# Reshaping the interface of a minibinder against an archaeal peroxiredoxin

The starting design was a 70-residue minibinder that laid two helices against its target, a thioredoxin-dependent peroxiredoxin from Archaea. No binding was measured for this account; every structure and outcome is a computed prediction.

Target sequence: MQATTSIQTGTRAPEFTSLLTTGDVVKLEDYKGKKVVLYFYPKDDTPGCTIEACGLRDQYAKIRELGAEVLGVSVDNVVSHQHFTQKFNLPFQLVADSDKSITRAYGVLNEKSNMARRVTFIIDEKGIVEKVFDPVKADAHTQQVIDALSQ

Starting binder sequence: SLEALRRIRRLKRLYDRKHIRFDRIFKILERLKKQGKDPKKIKRLQKEVYALNDEMEAIYAEILDLIQQL

A model of the two together, with the target as the first chain:
């Protein structure tokens, strides 16, 4: 069983450059000035990941009102993210961490499955980790995010 | 082993059947929530969706353990 992430609140979130669902390049630094709900999940179009993504989708207007953006990260590629997004009408971007570099940098790689563990970071407007949920249960996730952003 | 491979195949078939059922129920649940209809049915379907997720995660974990034995 892999240990929990070593990333702690009060530390700078690891920077990254990767591809979004749209195929556009993203850097975490692009989100300076907003909070980011950076949530890691194992695999597109699986039940837990669907529950989690659709929960965030249903509360997306509220999350935006609270000053945050949502980014989902999995080891799936851009094409997979496009299909998942289209299937469930997801209004936020997913990050294609196909080489697992982001998943490793955040310490959330499951060594048995070679996929991301279900872990969520809330990153503040300055790029500092404000909250860590490790592990996350898919059916509790959206409320945990809303509660944390409402503090 | 051949025993582990046979069990993995059986578990994958079970996983796939539950996934089909999950997708069907989730689609109905999404439609009912949009229409604001039938709160008793919504509650029942949510429980089934969560139960299917728990069952499928357990199946996947068993598959991973069996793969480690190969």
């Amino acid at each position: 069983m892999q240990a929990t992430t070593s990333i702690q609140t009060g530390t700078r979130a690891p920077e990254f450059t990767s591809l979004l669902t749209t195929g556009d390049v993203v850097k975490l630094e692009d989100y300076k000035g907003k909070k980011v709900v950076l949530y890691f999940y194992p695999k597109d179009d699986t039940p837990g990941c669907t529950i989690e993504a659709c929960g965030l989708r249903d509360q997306y207007a509220k999350i935006r009102e609270l000053g945050a953006e949502v980014l989902g990260v999995s080891v799936d590629n851009v094409v997979s993210h496009q299909h998942f997004t289209q299937k469930f009408n997801l209004p936020f971007q997913l990050v294609a961490d196909s080489d697992k570099s982001i998943t490793r940098a955040y310490g959330v790689l499951n060594e048995k499955s070679n996929m991301a563990r279900r872990v969520t970071f809330i990153i503040d407007e300055k790029g500092i980790v404000e909250k860590v949920f490790d592990p996350v249960k898919a059916d509790a996730h959206t409320q945990q995010v809303i509660d944390a952003l409402s503090q | 082993s051949l025993e582990a491979l046979r069990r993995i195949r059986r578990l994958k078939r079970l996983y796939d059947r539950k996934h089909i059922r999950f997708d069907r129920i989730f689609k109905i649940l999404e439609r009912l929530k949009k229409q604001g209809k039938d709160p008793k049915k919504i509650k029942r379907l949510q429980k089934e969706v969560y139960a299917l997720n728990d069952e499928m995660e357990a199946i996947y974990a068993e598959i991973l353990d069996l793969i480690q034995q190969l």

The interface centred on a largely nonpolar patch formed by the target's P47, T50, I51, C54 and F88. From binder helix 1, F22 covered target P47, T50 and I51, while F26 lay against target T50, C54 and F88. Helix 2 brought V49, Y50, N53 and M56 to the same patch. Binder H19 and N53 made hydrogen bonds to the target backbone at D45 and G48, respectively. Around this centre, binder D23, E30, D54, E57 and D65 formed salt bridges with target K87, R57, K137, R118 and K112, in that order.

Each step applied several swaps to the parent sequence, meaning the best design up to that point. Swaps always refer to binder residues.

## Step 1: F22->R and K33->N

With F22->R and K33->N, the predicted association with the target deteriorated sharply. Binder F22 had covered target P47, T50 and I51, whereas K33 had only grazed target D58. The variant could not be placed reliably, so its contacts were unknown. Putting a charged arginine on a nonpolar surface was the likelier cause, and neither swap was kept.

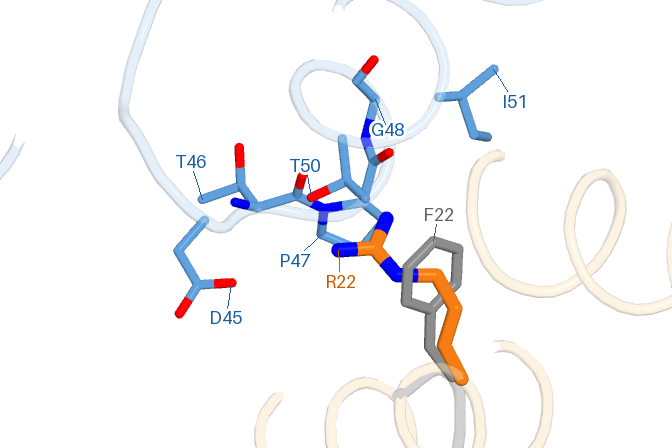
F22->R near target D45, T46, P47, G48, T50 and I51, with the variant overlaid on the parent's pose; the old side chain is gray, the new one orange and target residues blue. Only one of the repeated predictions is pictured each time, with dashes for its possible hydrogen bonds; the text follows the consensus of the predictions, so the two can differ.

## Step 2: F22->S and F26->Y

As a variant of the parent sequence, the design with F22->S and F26->Y was predicted to be a much weaker binder. The two phenylalanines had spanned the target patch from P47 to F88, and without them no dependable binding mode emerged. Serine offers little nonpolar surface, while tyrosine adds a hydroxyl that is costly to bury unpaired. Either could have contributed, and both were discarded.

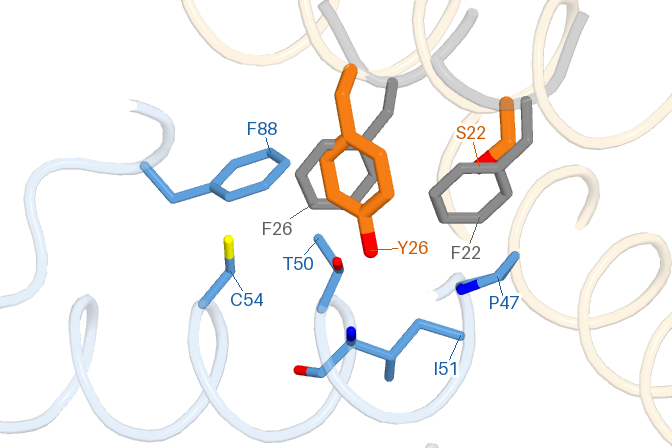
F22->S and F26->Y with target P47, T50, I51, C54 and F88.

## Step 3: D23->E, V49->M and E57->Q

Our model suggested that D23->E, V49->M and E57->Q together hindered recognition of the target. Binder E23 kept the salt bridge to target K87 and remained near the similarly charged D45, while binder M49 still rested on target I51. Binder Q57, however, only brushed target R118, where glutamate had formed a salt bridge. Binder H19 also lost its hydrogen bond to the target backbone. These polar losses plausibly explained the decline, and the parent sequence stood.

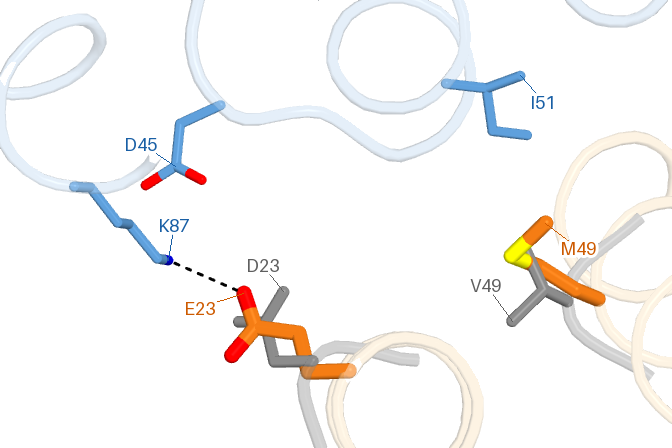
D23->E and V49->M with target D45, I51 and K87.

## Step 4: F26->H, N53->I and E57->Y

For the binder in complex with the target, F26->H, N53->I and E57->Y amounted to a large reduction in predicted affinity. Binder H26 still met target C54 and F88 but no longer T50. Binder I53 retained target P47 while losing I51 and the hydrogen bond to G48, which a hydrocarbon side chain cannot make. Binder Y57 found no lasting partner to replace target R118.

Although binder H19 gained contact with target D45, both V49 and Y50 came away from target I51. The damage thus appeared to spread beyond the swapped positions, and the variant was dropped.

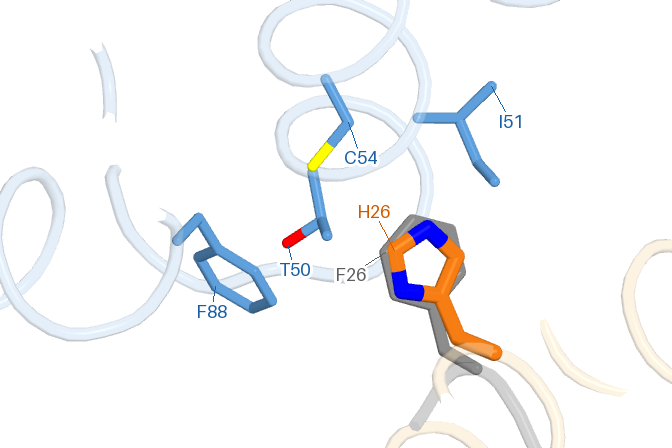
F26->H with target T50, I51, C54 and F88.

## Step 5: F22->R and F26->T

The F22->R and F26->T swaps severely hurt predicted binding. They removed both rings from the target's nonpolar patch, leaving no trustworthy model of the complex. As in step 2, polar replacements seemed poorly suited to this surface, although the cost could not be divided between them. The parent sequence was retained.

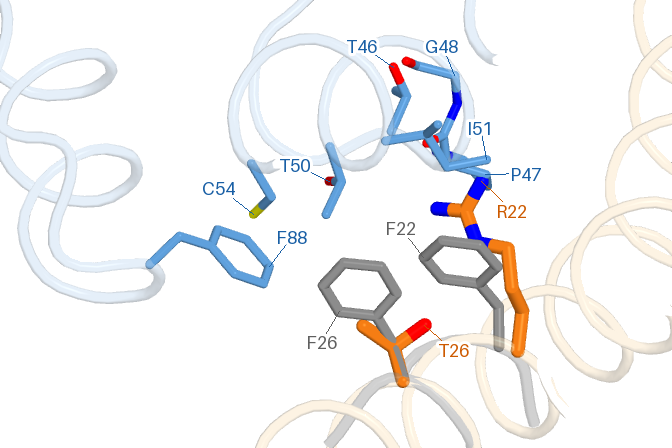
F22->R and F26->T, overlaid on the parent's pose, with target T46, P47, G48, T50, I51, C54 and F88.

## Step 6: E30->F, K33->A and N53->R

The prediction flagged E30->F, K33->A and N53->R for a large loss of affinity. Binder E30 had paired with target R57, K33 had skimmed target D58, and N53 had fitted against target P47 and I51 while bonding to the G48 backbone. The variant's position was uncertain, but phenylalanine cannot form a salt bridge, and arginine may have been too long for the asparagine's niche. None of the swaps was carried forward.

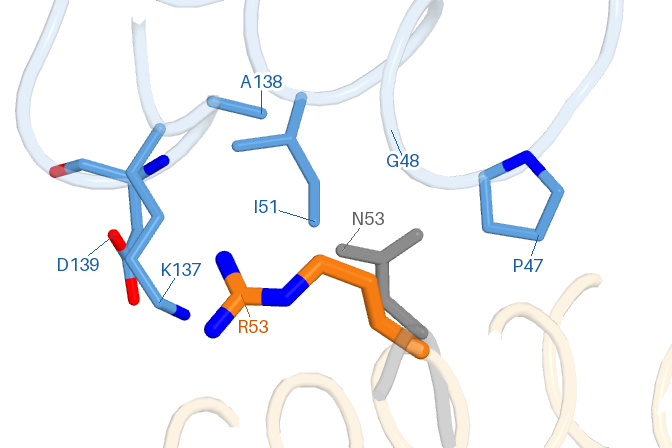
N53->R, overlaid on the parent's pose, with target P47, G48, I51, K137, A138 and D139.

## Step 7: F22->L, E30->P and E57->N

With F22->L, E30->P and E57->N, the computed association weakened greatly. No reliable arrangement remained to inspect. Leucine preserved the nonpolar character of binder position 22 but not its flat ring, and the other swaps removed the acidic partners of target R57 and R118. Proline may also have distorted helix 1, since it lacks the backbone NH used in helical hydrogen bonds. The parent sequence was unchanged.

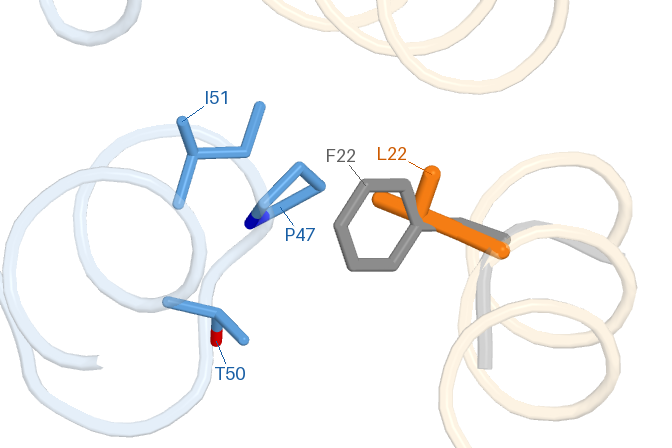
F22->L, overlaid on the parent's pose, with target P47, T50 and I51.

## Step 8: E30->Y and N53->I

The variant carrying E30->Y and N53->I was expected to bind far more weakly than the parent sequence. Its contacts could not be established, but the new side chains could reproduce neither the salt bridge to target R57 nor the asparagine's hydrogen bond to target G48. Added hydrophobic bulk was apparently no substitute for these matched polar interactions, and the pair was set aside.

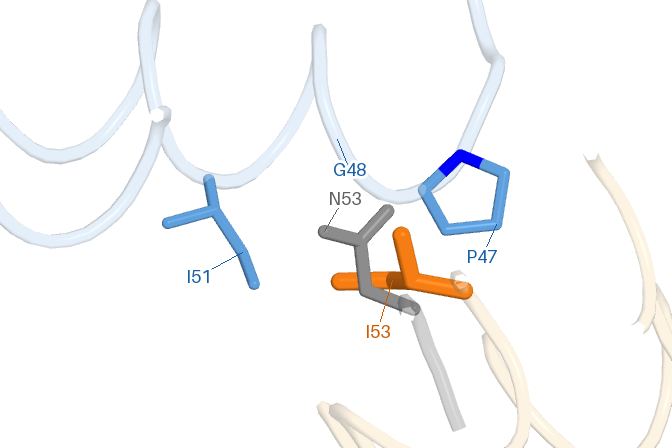
N53->I with target P47, G48 and I51.

## Step 9: F22->M, E30->M and Y50->D

Our model suggested that F22->M, E30->M and Y50->D strongly hindered recognition of the target. Binder F22 and Y50 had both leaned on target I51, and E30 had paired with target R57. The variant had no convincing placement. Besides the loss of the rings and the salt bridge, repulsion may have contributed, because binder D50 replaced a residue that had touched the acidic target D139. The swaps were discarded.

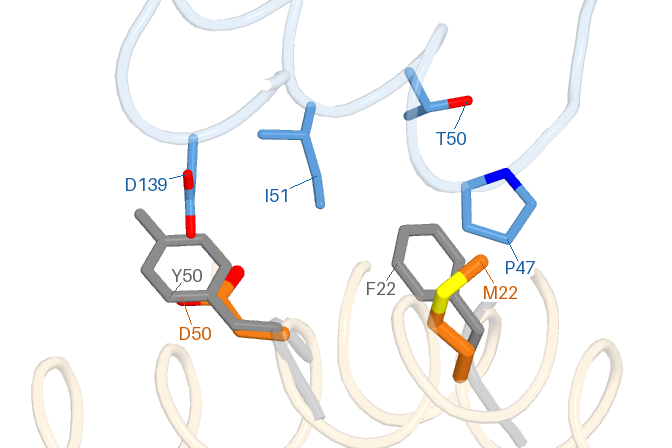
F22->M and Y50->D, overlaid on the parent's pose, with target P47, T50, I51 and D139.

## Step 10: Y15->N, M56->Q and L64->D

For the binder in complex with the target, Y15->N, M56->Q and L64->D amounted to a gain in predicted affinity. Binder N15 gave up the tyrosine's faint contact with target T46 and P47, while Q56 lay against target P47 as methionine had. Binder position 64 shifted from target S113 to K112, and binder Y60 lost contact with target M115.

An aspartate beside a lysine offered a plausible electrostatic benefit, although no salt bridge appeared between them and no swap was tested alone. This variant became the parent sequence.

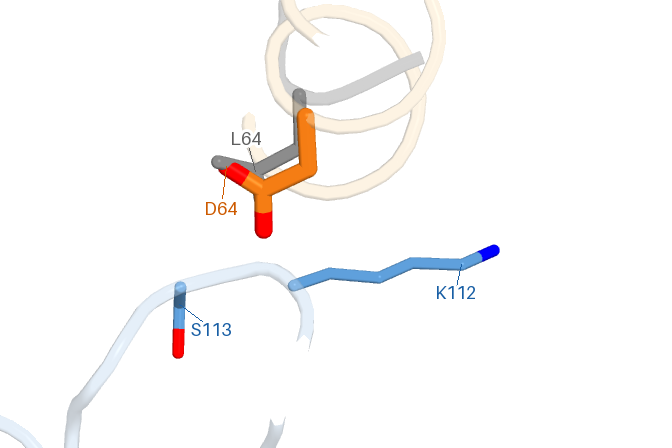
L64->D with target K112 and S113.

## Step 11: F22->A, F26->R and D64->S

The F22->A, F26->R and D64->S swaps hurt computed binding badly. The binder adopted a different pose, in which A22 had no stable contact, R26 lay on target H83, and S64 grazed target L19 instead of meeting K112. The move suggested that the phenylalanines had helped to locate the whole binder on its site. The step 10 design remained the parent sequence.

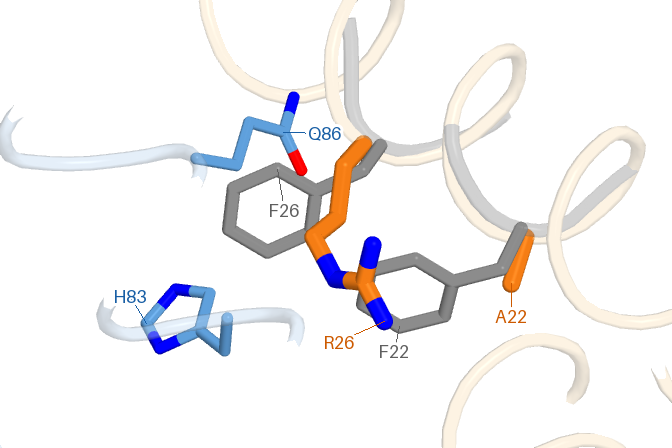
F26->R and F22->A, with the old binder overlaid on the new pose, near target H83 and Q86.

## Step 12: E30->N, Y50->L and E57->Q

The prediction flagged E30->N, Y50->L and E57->Q for a steep fall in affinity. Neutral amides replaced the charges that had paired with target R57 and R118, and leucine replaced the ring touching target I51 and D139. The resulting complex was too uncertain to interpret. Because binder F22 and F26 were intact, those rings alone seemed insufficient to hold the interface. The variant was not kept.

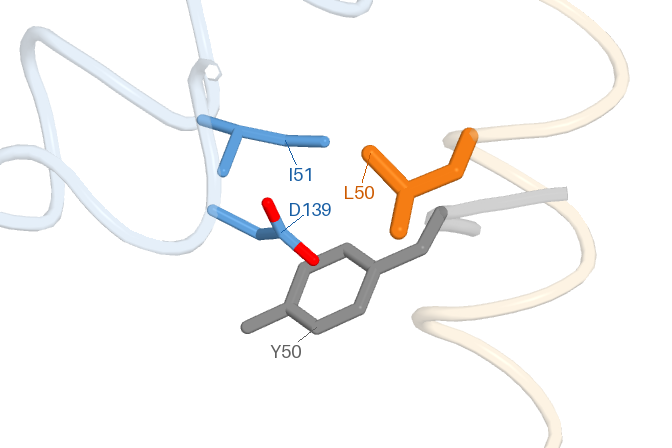
Y50->L with target I51 and D139.

## Step 13: N15->Y and A61->E

With N15->Y and A61->E, the predicted association with the target improved. The restored binder Y15 again brushed target T46 and P47, and E61 just reached target K112, where alanine had made no lasting contact. Binder H19 gained contact with target T46, while binder D54 lost its salt bridge to target K137.

More negative charge near target K112 or a closer fit around T46 could have helped. The result also hinted that Y15->N had not driven the gain in step 10. Both swaps entered the parent sequence.

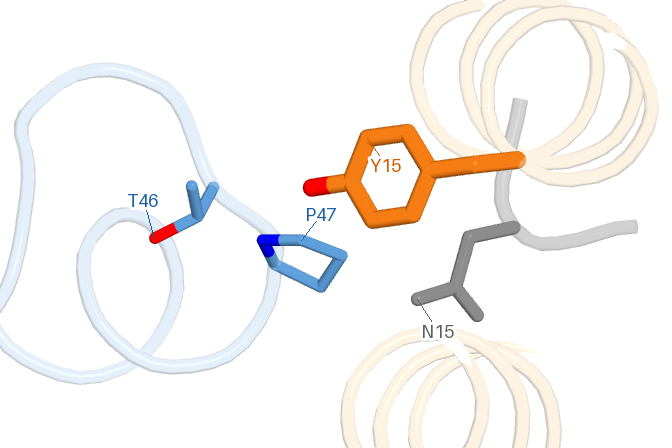
N15->Y with target T46 and P47.

## Step 14: I28->T, I42->A and Y60->T

As a variant of the parent sequence, the design with I28->T, I42->A and Y60->T was predicted to be a stronger binder. Binder positions 28 and 42 had no persistent contact with the target before or after, and T60 merely lost the tyrosine's glancing contact with target K43 and T46. The contacts did not explain the gain. All three swaps were carried forward.

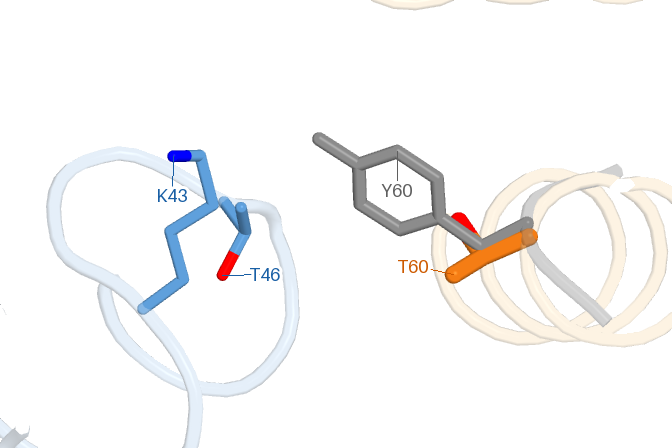
Y60->T with target K43 and T46.

## Step 15: A4->I, F22->W and D64->L

Our model suggested that A4->I, F22->W and D64->L hindered recognition of the target. Binder position 4 stayed out of the interface, W22 still covered target P47, T50 and I51, and L64 moved from target K112 back to S113. Binder H19 lost both its hydrogen bond to target D45 and its contact with T46.

The charges also rearranged. Binder K33 paired with target D58 but approached the positive R57, binder D54 regained target K137, and binder D23 drew away from target D45. The larger ring may have displaced helix 1, though losing the aspartate could also have mattered. The parent sequence stood.

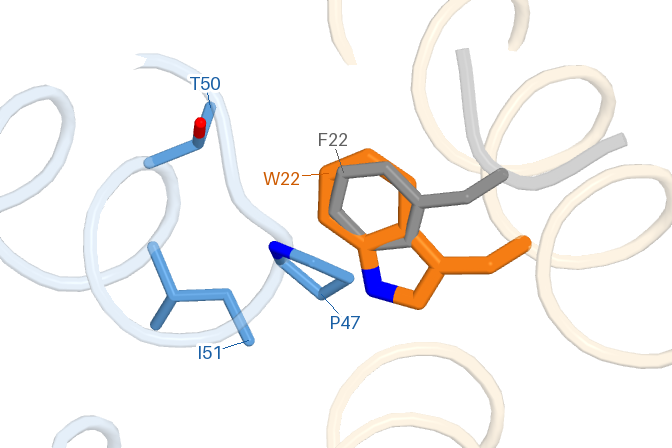
F22->W with target P47, T50 and I51.

## Step 16: F22->W, K41->R and D64->L

For the binder in complex with the target, F22->W, K41->R and D64->L reduced predicted affinity. Binder position 41 made no lasting contact with either side chain. Here W22 reached target P47 and T50 but not I51, while the other contact changes of step 15 recurred. The repetition implicated the shared swaps, F22->W and D64->L, without separating them, and the variant was dropped.

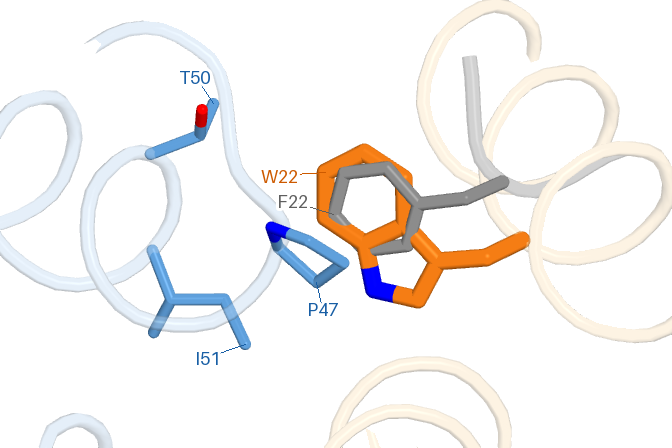
F22->W beside target P47, T50 and I51.

## The resulting design

The best design was that of step 14, whose predicted binding was far better than that of the start. It carried I28->T, I42->A, M56->Q, Y60->T, A61->E and L64->D, with position 15 back to tyrosine. Its confidently modelled interface preserved the original centre, while binder D64, D65 and Q68 gathered around target K112.

Final binder sequence: SLEALRRIRRLKRLYDRKHIRFDRIFKTLERLKKQGKDPKKAKRLQKEVYALNDEQEAITEEIDDLIQQL

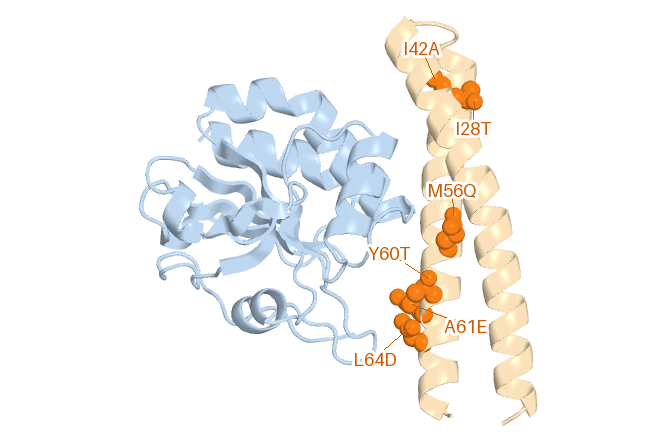
The whole final complex, with the target pale blue, the binder pale orange and side chains that differ from the start as orange spheres.

## What this target wants from a binder

The predictions favored phenylalanines at binder positions 22 and 26 over the target's P47, T50, I51, C54 and F88, supported by binder V49 and Y50 against I51. They also favored side chains able to hydrogen-bond to the target backbone, H19 and N53, and glutamates at binder positions 30 and 57 facing target R57 and R118. Because swaps always came in groups, these individual preferences remain inferences.

The gains came from the periphery and beyond. There, the favored designs placed acidic residues near target K112, accepted glutamine at binder position 56 and threonine at 60, and did without the salt bridge to target K137.

The predictions argued against small, polar or charged replacements for the central rings, against isoleucine or arginine at binder position 53, and against neutralizing the two glutamates. Even leucine, methionine and tryptophan at binder position 22 appeared only in variants predicted to bind less well, suggesting that this patch rewards a matching shape as well as a nonpolar surface.